# Editing a minibinder against a cyanobacterial nucleotidyltransferase domain protein

The target was a polymerase beta nucleotidyltransferase domain-containing protein from Cyanophyceae.

Target sequence: MLTARKNRAEFLLQMKKLQQQGWQAARQAAATLKEEFGANRVVLFGSMLDHQHMTWHSDIDLAVWGIETNHYLRAGAVAERGHHFSIDLIDAESSPPHIQAAIQQGIEL

Starting binder sequence: MSERRTPEEVRALARARGIEVRDFRGAIAERTRAQLEQLQRRGVVIEREAPLPDGWRVIWARSPDGDRVAFLLLPPPQ

The predicted pose of the binder on its target:
Amino acid sequence: MLTARKNRAEFLLQMKKLQQQGWQAARQAAATLKEEFGANRVVLFGSMLDHQHMTWHSDIDLAVWGIETNHYLRAGAVAERGHHFSIDLIDAESSPPHIQAAIQQGIEL
Amino acid sequence: MSERRTPEEVRALARARGIEVRDFRGAIAERTRAQLEQLQRRGVVIEREAPLPDGWRVIWARSPDGDRVAFLLLPPPQ
């Protein structure tokens, strides 16, 4: 019982550290998206919001507004530079309703 | 066209052409494909899509201004 509780606590501590790294990467990506690609709003959503929902393979989910189609593919590639996370870059205005609902629960960066 | 390339051969080809590669696995690979379909309505072109060994797929995409990205996707096992 105590060993299982310690193992769970250690895993959650590791997920909290991973979350902190993920948020740092997300803020770096958001700054790049705004400064270089014209994004006027970026929202972090998905599993990165709560370390209890994370795994070692958790991705960064970012919703963006204002990126022109001409720049969108390059924006996604550049946003992944400088860190180890995969970024799921989602065009917020054209996203389906269940993704829009998840975005509303997110944190603006 | 040549026979099926491995993901590593695709990376080498993309590098030789100056094309960025993005690599996604699992559920994000499925969402990425759906997202590319949405971007097609805004002018992104799927230049080629092909299966690769071991369940991988490659999608070569191009923006209207000519930027290219290769997507290496590994969807969840069936």

All structures and outcomes here came from computational prediction, and none was measured in an experiment.

## Ile28 to leucine, Leu36 to aspartate

The predicted effect of leucine in place of the binder's Ile28 and aspartate in place of its Leu36 was a reduction in binding relative to the starting design, the first incumbent. In helix 2, Ile28 had rested against target Asp59 and Asp88, while Leu36 had only grazed target Leu73. The candidate could not be placed reliably, though a charge at a formerly hydrophobic position may have unsettled the fold.

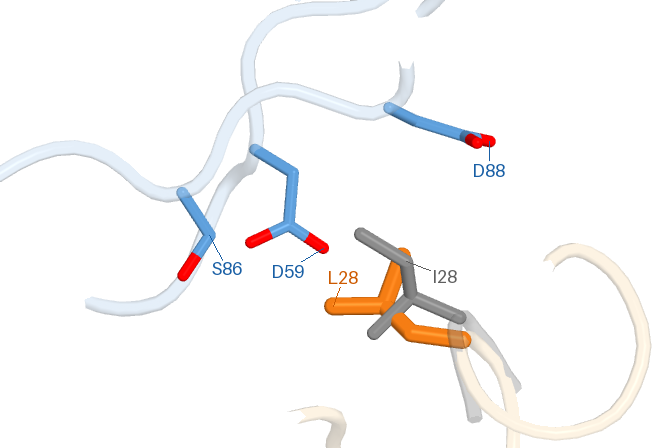
Leucine (orange) in place of Ile28 (gray), overlaid on the earlier pose, with target Asp59, Ser86 and Asp88 (blue). In every panel, a dashed line is a polar contact in that particular model; only those that persist from model to model count as bonds in the text.

## Glu20 to proline, Trp56 to arginine

Proline in place of Glu20 and arginine in place of Trp56 were computed to be unfavorable for binding. Glu20, in a loop, had touched target Ala77 and formed a salt bridge with target Arg81. Trp56, in strand 3, had made no lasting target contact, so any cost there was perhaps structural. No dependable complex emerged to help separate the edits.

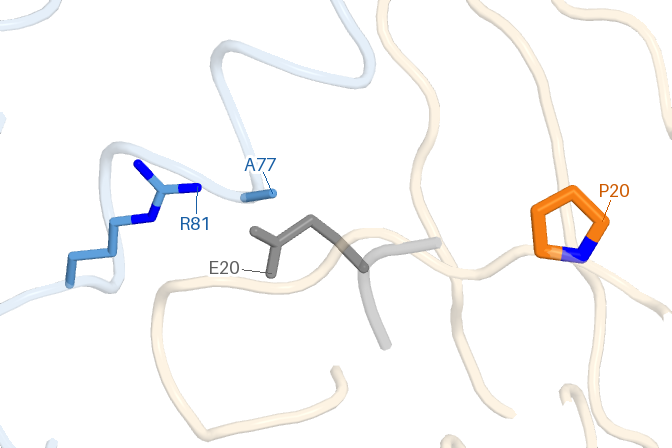
Proline in place of Glu20, overlaid on the earlier pose, beside target Ala77 and Arg81.

## Gln35 to tyrosine, Arg62 to methionine

With tyrosine in place of Gln35 and methionine in place of Arg62, the candidate was predicted to bind worse. Gln35 in helix 2 had hydrogen-bonded to the backbone of target Leu89, and Arg62 in strand 3 had brushed target Leu73. A rigid ring might not reproduce glutamine's bond, but the new contacts were uncertain.

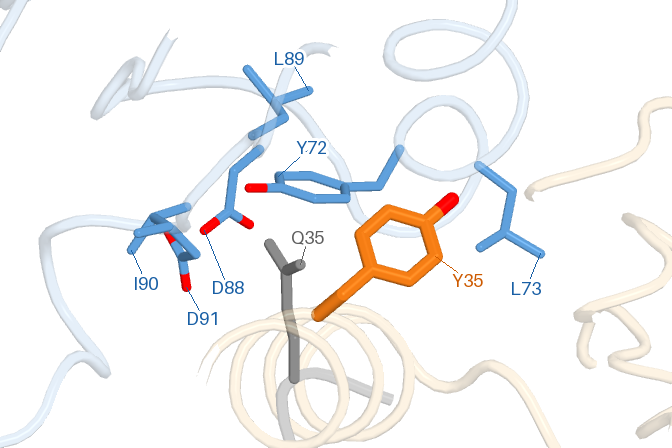
Tyrosine in place of Gln35, overlaid on the earlier pose, near target Tyr72, Leu89 and Ile90.

## Arg31 to histidine, Pro64 to tyrosine

Judged against the incumbent, histidine in place of Arg31 and tyrosine in place of Pro64 reduced modelled binding. Arg31 had reached from helix 2 to form salt bridges with target Asp61 and Asp88, while the loop residue Pro64 had lain against target Thr69 and Asn70. The candidate had no convincing pose. Histidine, shorter and mostly uncharged, probably suited that acidic patch less well.

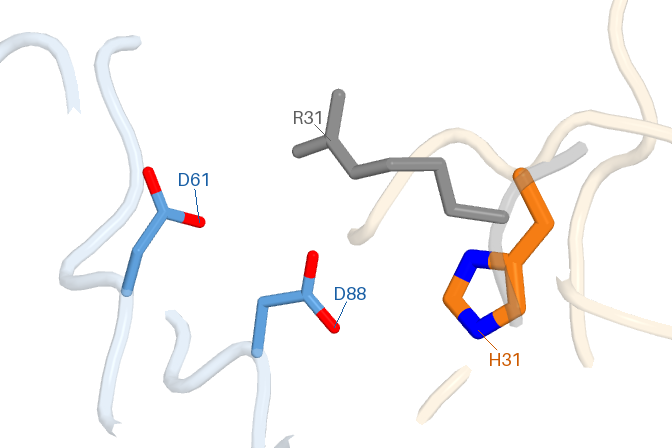
Histidine in place of Arg31, with target Asp61 and Asp88.

## Ile28 to leucine, Asp65 to methionine

Leucine in place of Ile28, now with methionine in place of Asp65, was unfavorable for predicted binding. Ile28 had contacted target Asp59 and Asp88, and Asp65, in a loop, had touched target Asn70. Neither replacement could be positioned with confidence. Leu28 had now appeared in two losing candidates, which cast suspicion on it without isolating its effect.

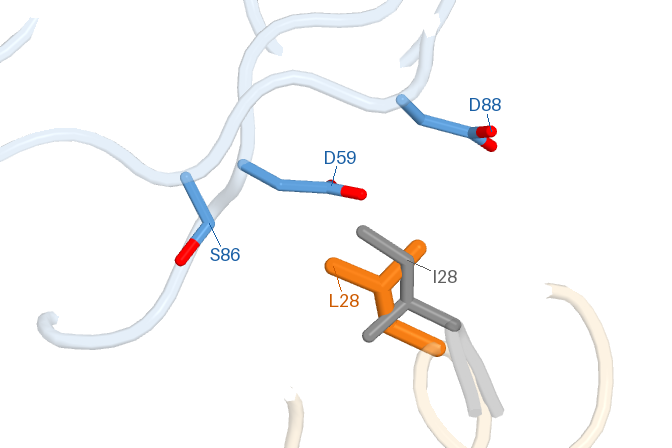
Leucine in place of Ile28, near target Asp59, Ser86 and Asp88.

## Arg62 to phenylalanine, Asp67 to valine

The candidate with phenylalanine in place of Arg62 and valine in place of Asp67 was expected to bind worse. Arg62 had made only glancing contact with target Leu73, but Asp67 in strand 4 had lain against target Arg74. Removing a negative charge beside that arginine was a plausible cost, although no trustworthy complex was available to show it.

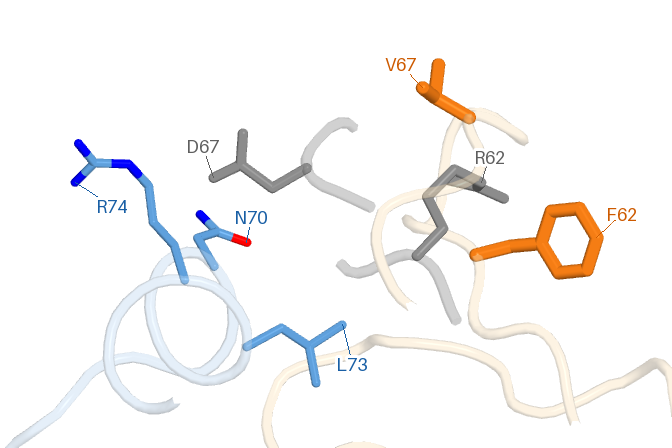
Valine in place of Asp67 and phenylalanine in place of Arg62, overlaid on the earlier pose, with target Asn70, Leu73 and Arg74.

## Gln38 to valine, Asp65 to alanine

The computed effect of valine in place of Gln38 and alanine in place of Asp65 was an improvement in binding. Val38 in helix 2 skimmed target Ser94, as glutamine had, and Ala65 kept the contact with target Asn70. Nearby, binder Ser63 gained packing against target Leu73. A small, uncharged residue may have let the loop settle closer, though either edit could have contributed. Both were carried forward in the new incumbent.

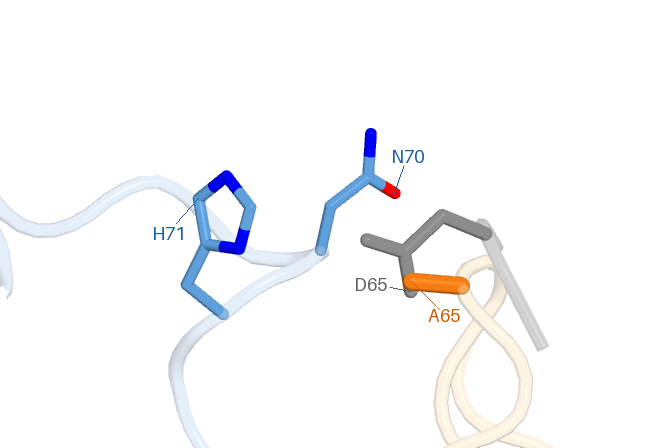
Alanine in place of Asp65, beside target Asn70 and His71.

## Gln35 to phenylalanine, Leu39 to asparagine

Phenylalanine in place of Gln35 and asparagine in place of Leu39 were strongly unfavorable for modelled binding. In the incumbent, Gln35 had hydrogen-bonded to target Tyr72 and the backbone of target Leu89, and touched target Ile90. Leu39, a helical turn away, had leaned on target Tyr72. The new arrangement was unresolved, but the edits removed a hydrogen-bonding amide and a hydrophobic partner for that ring, and either loss could have mattered.

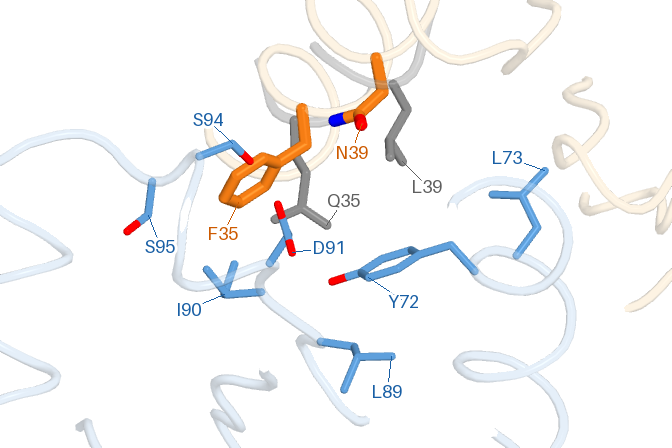
Phenylalanine in place of Gln35 and asparagine in place of Leu39, overlaid on the earlier pose, near target Tyr72, Leu89 and Ile90.

## Ser2 to alanine, Ile59 to alanine

With alanine in place of both Ser2 and Ile59, the candidate was predicted to bind far worse. Neither Ser2, in a loop, nor Ile59, in strand 3, had touched the target consistently, and the candidate had no reliable pose, so contacts did not explain the result. Shortening Ile59 may have weakened the binder's own core.

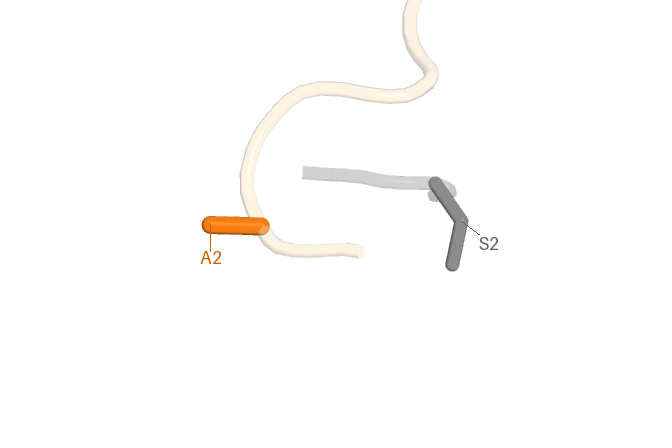
Alanine in place of Ser2, overlaid on the earlier pose, with no target residue close enough to draw.

## Arg62 to tyrosine, Asp67 to leucine

Against the incumbent, tyrosine in place of Arg62 and leucine in place of Asp67 brought a large reduction in predicted binding. Arg62 had grazed target Leu73, and Asp67 had met target Arg74, while the replacements' contacts were unclear. An aromatic residue at 62 with a hydrophobic one at 67 had lost again, consistent with a preference for acid beside target Arg74, although the positions never changed separately.

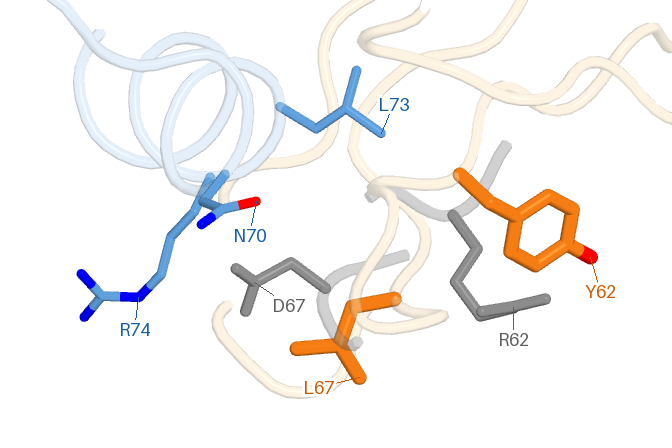
Leucine in place of Asp67 and tyrosine in place of Arg62, overlaid on the earlier pose, with target Asn70, Leu73 and Arg74.

## Asp23 to histidine, Ile28 to alanine

Histidine in place of Asp23 and alanine in place of Ile28 were strongly favorable for computed binding. His23 in strand 1 kept the backbone hydrogen bond to target Ser86 and added a side-chain bond to it. Ala28 still touched target Asp88 but no longer reached target Asp59. Binder Arg25 gained packing against target His57, while binder Gln35 lost its hydrogen bond to target Tyr72 and gained one to the backbone of target Asp91.

Shedding a negative charge and a bulky hydrophobic group may have eased the approach to this acidic surface. The credit belonged to the pair, and both edits entered the incumbent.

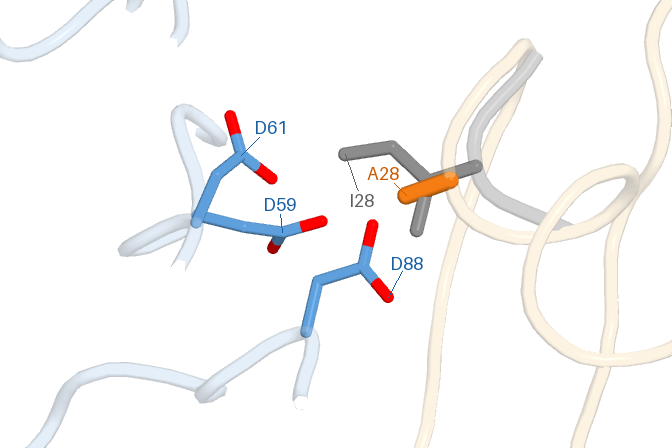
Alanine in place of Ile28, with target Asp59, Asp61 and Asp88.

## Glu20 to tryptophan, Gln35 to lysine

For the candidate with tryptophan in place of Glu20 and lysine in place of Gln35, modelled binding was far worse. Trp20 lay against target Ala77 and Val78, giving up the salt bridge to target Arg81. Lys35 traded glutamine's bond to the backbone of target Asp91 for one to that of target Leu89, and formed a salt bridge with target Asp88. Binder Arg22 gained contact with target Ala77, but binder Ala28 left target Asp88, and binder Arg31 left target Ile90 and Ile99. Lysine may have competed with Arg31 for the same aspartate; a new salt bridge did not guarantee a gain.

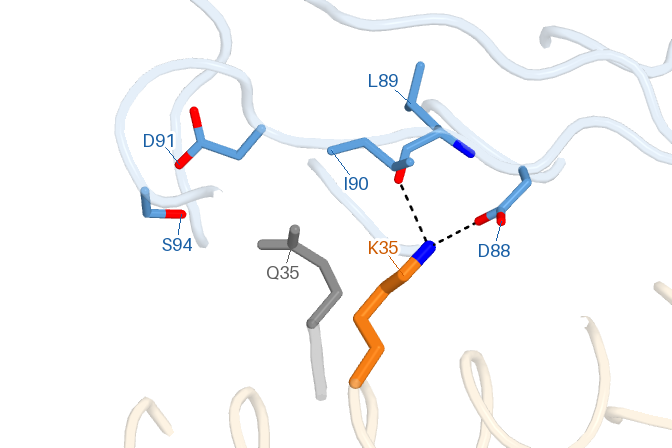
Lysine in place of Gln35, near target Asp88, Leu89 and Asp91.

## Thr32 to aspartate, Ser63 to methionine

The predicted effect of aspartate in place of Thr32 and methionine in place of Ser63 was a steep drop in binding. Thr32 in helix 2 had lightly touched target Asp88, and Ser63 in strand 3 had sat against target Leu73. Charge repulsion at the first site and crowding at the second were both plausible, but the candidate's placement was too uncertain to tell.

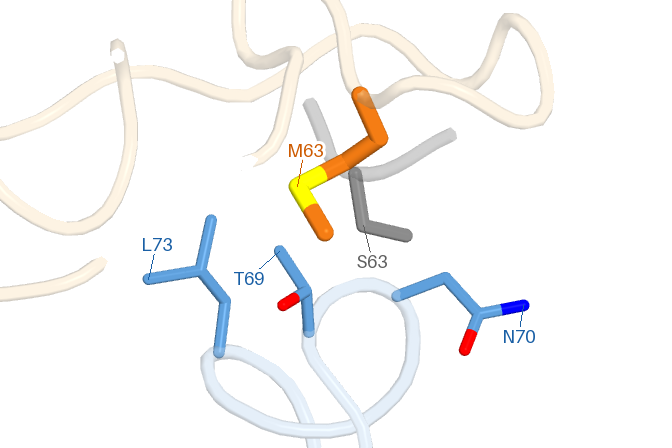
Methionine in place of Ser63, beside target Thr69, Asn70 and Leu73.

## Arg22 to phenylalanine, His23 to threonine

Phenylalanine in place of Arg22 and threonine in place of His23 were computed to be highly unfavorable for binding. From strand 1, Arg22 had packed against target Gly76 and Glu80, formed a salt bridge with the latter, and hydrogen-bonded to the backbone of target Ile87. His23 had bonded to target Ser86. No credible complex emerged, perhaps because phenylalanine could supply neither arginine's charge nor its hydrogen-bond donors.

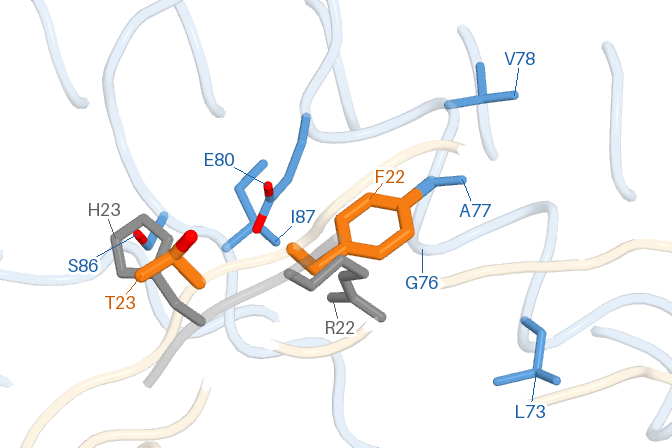
Phenylalanine in place of Arg22 and threonine in place of His23, with target Gly76, Glu80, Ser86 and Ile87.

## Phe24 to tyrosine, Val38 to threonine

With tyrosine in place of Phe24 and threonine in place of Val38, the candidate was expected to bind far worse. Phe24 in strand 1 had covered target Ser86, Ile87 and Asp88. Tyrosine kept the latter contacts and hydrogen-bonded to the backbone of target Ile87, but lost target Ser86. Thr38 made no steady contact where valine had skimmed target Ser94, and binder Ala28 parted from target Asp88. Accommodating tyrosine's hydroxyl may have displaced a well-seated ring.

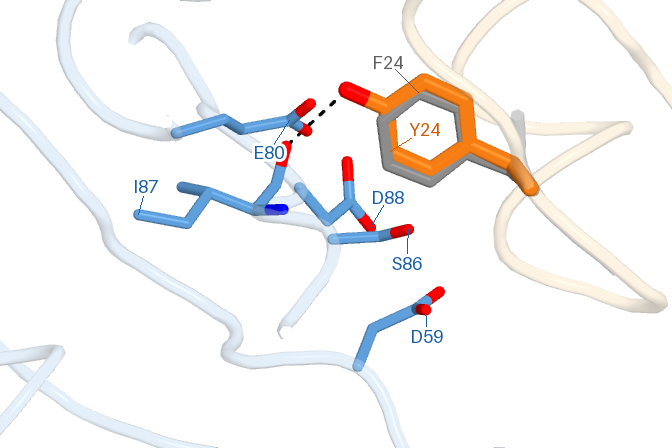
Tyrosine in place of Phe24, against target Ser86, Ile87 and Asp88.

## His23 to glutamine, Ser63 to leucine

Glutamine in place of His23 and leucine in place of Ser63 sharply reduced predicted binding relative to the incumbent. His23 had hydrogen-bonded to target Ser86, and Ser63 had contacted target Leu73; the new contacts could not be established. Leucine might have seemed a natural partner for another leucine, but this loss and the earlier one involving methionine suggested limited room at 63, though neither isolated that position.

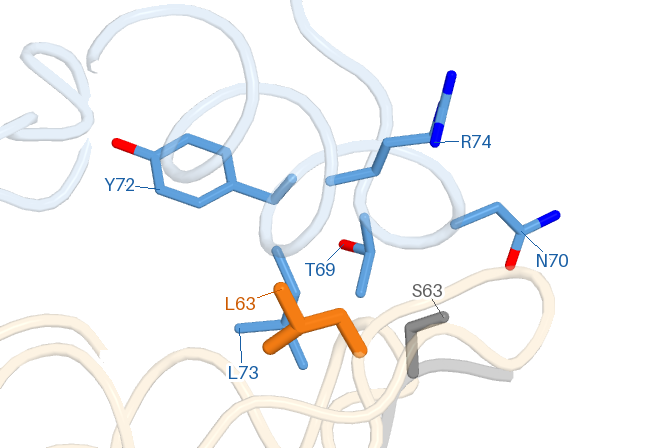
Leucine in place of Ser63, overlaid on the earlier pose, near target Thr69, Asn70 and Leu73.

## Glu20 to serine, Phe24 to tyrosine

Serine in place of Glu20 and tyrosine in place of Phe24 were very unfavorable for modelled binding. Ser20 lost the salt bridge to target Arg81 and scarcely reached target Ala77. Tyr24 again bonded to the backbone of target Ile87 while leaving target Ser86, and binder Ala28 again lost target Asp88. The repeated pattern made tyrosine a likely contributor, with thinner packing at 20 another possible cost.

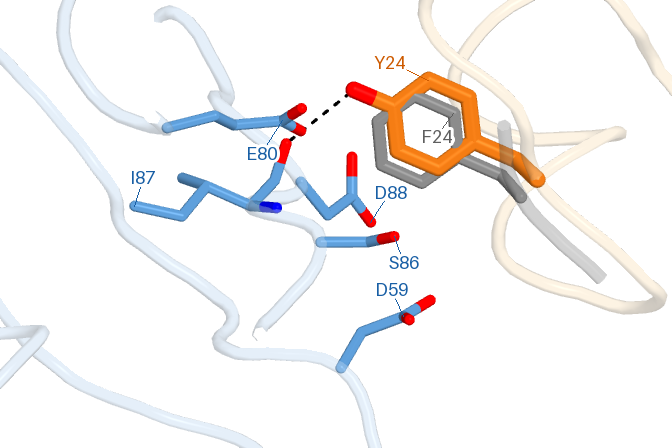
Tyrosine in place of Phe24, with target Glu80, Ser86, Ile87 and Asp88.

## Glu20 to proline, Arg42 to serine

With proline in place of Glu20 and serine in place of Arg42, the candidate was predicted to bind better, and it became the incumbent. Pro20 kept contact with target Ala77, and Ser42 in helix 2 with target Thr69, but their predecessors' salt bridges to target Arg81 and Asp91 disappeared. Binder Ala61 gained packing against target Leu73, and binder Asp67 formed a salt bridge with target Arg74. Meanwhile, binder Ala28 lost target Asp88, and binder Arg31 lost target Ile90 and Ile99, so those losses alone were unlikely to explain earlier setbacks.

A small shift along the target's helix may have outweighed what was given up. Proline's earlier loss could have reflected its partner edit at Trp56 or the different background.

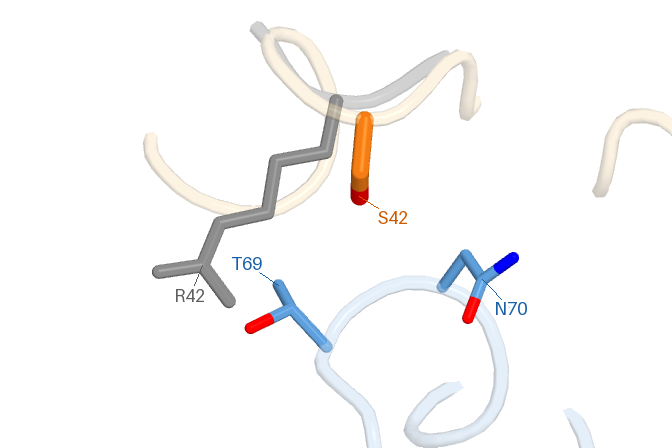
Serine in place of Arg42, with the old binder overlaid on the new pose, beside target Thr69 and Asn70.

## The resulting design

This last incumbent was the best overall, with a confidently modelled interface and far better predicted binding than the start. It carried the replacements Pro20, His23, Ala28, Val38, Ser42 and Ala65.

Final binder sequence: MSERRTPEEVRALARARGIPVRHFRGAAAERTRAQLEVLQRSGVVIEREAPLPDGWRVIWARSPAGDRVAFLLLPPPQ

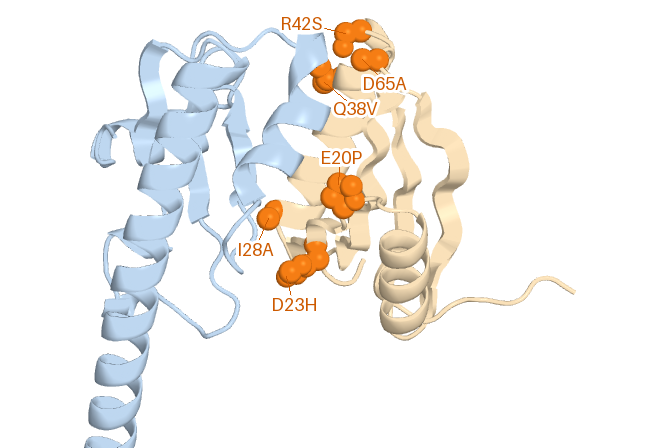
The whole final complex, with the target pale blue, the binder pale orange and side chains that differ from the start as orange spheres.

## What the predictions favored

Because edits came in pairs, preferences at single positions remained inferences. Against the target's acidic residues, the predictions favored long, positive side chains: binder Arg22 for target Glu80, and binder Arg31 for target Asp61 and Asp88. Along target Ser86 to Asp88, they favored a hydrogen-bonding histidine at binder position 23 and phenylalanine at 24, with neighboring Arg25 against target His57.

The target's helix was met largely by hydrophobic packing, with binder Leu39 on target Tyr72, binder Ala61, Val69 and Phe71 around target Leu73, and binder Pro20 on target Ala77. An acid at binder position 67 complemented target Arg74, and small side chains at 28, 42, 63 and 65 accompanied the best predicted binding.

The predictions argued against bulk at 63, tyrosine at 24, an acid at 32, aromatic residues or lysine at 35, and removing the charges at 22, 31 or 67. They also suggested preserving the binder's Leu36, Trp56 and Ile59, which made little or no target contact but may have supported the fold that presented the interface.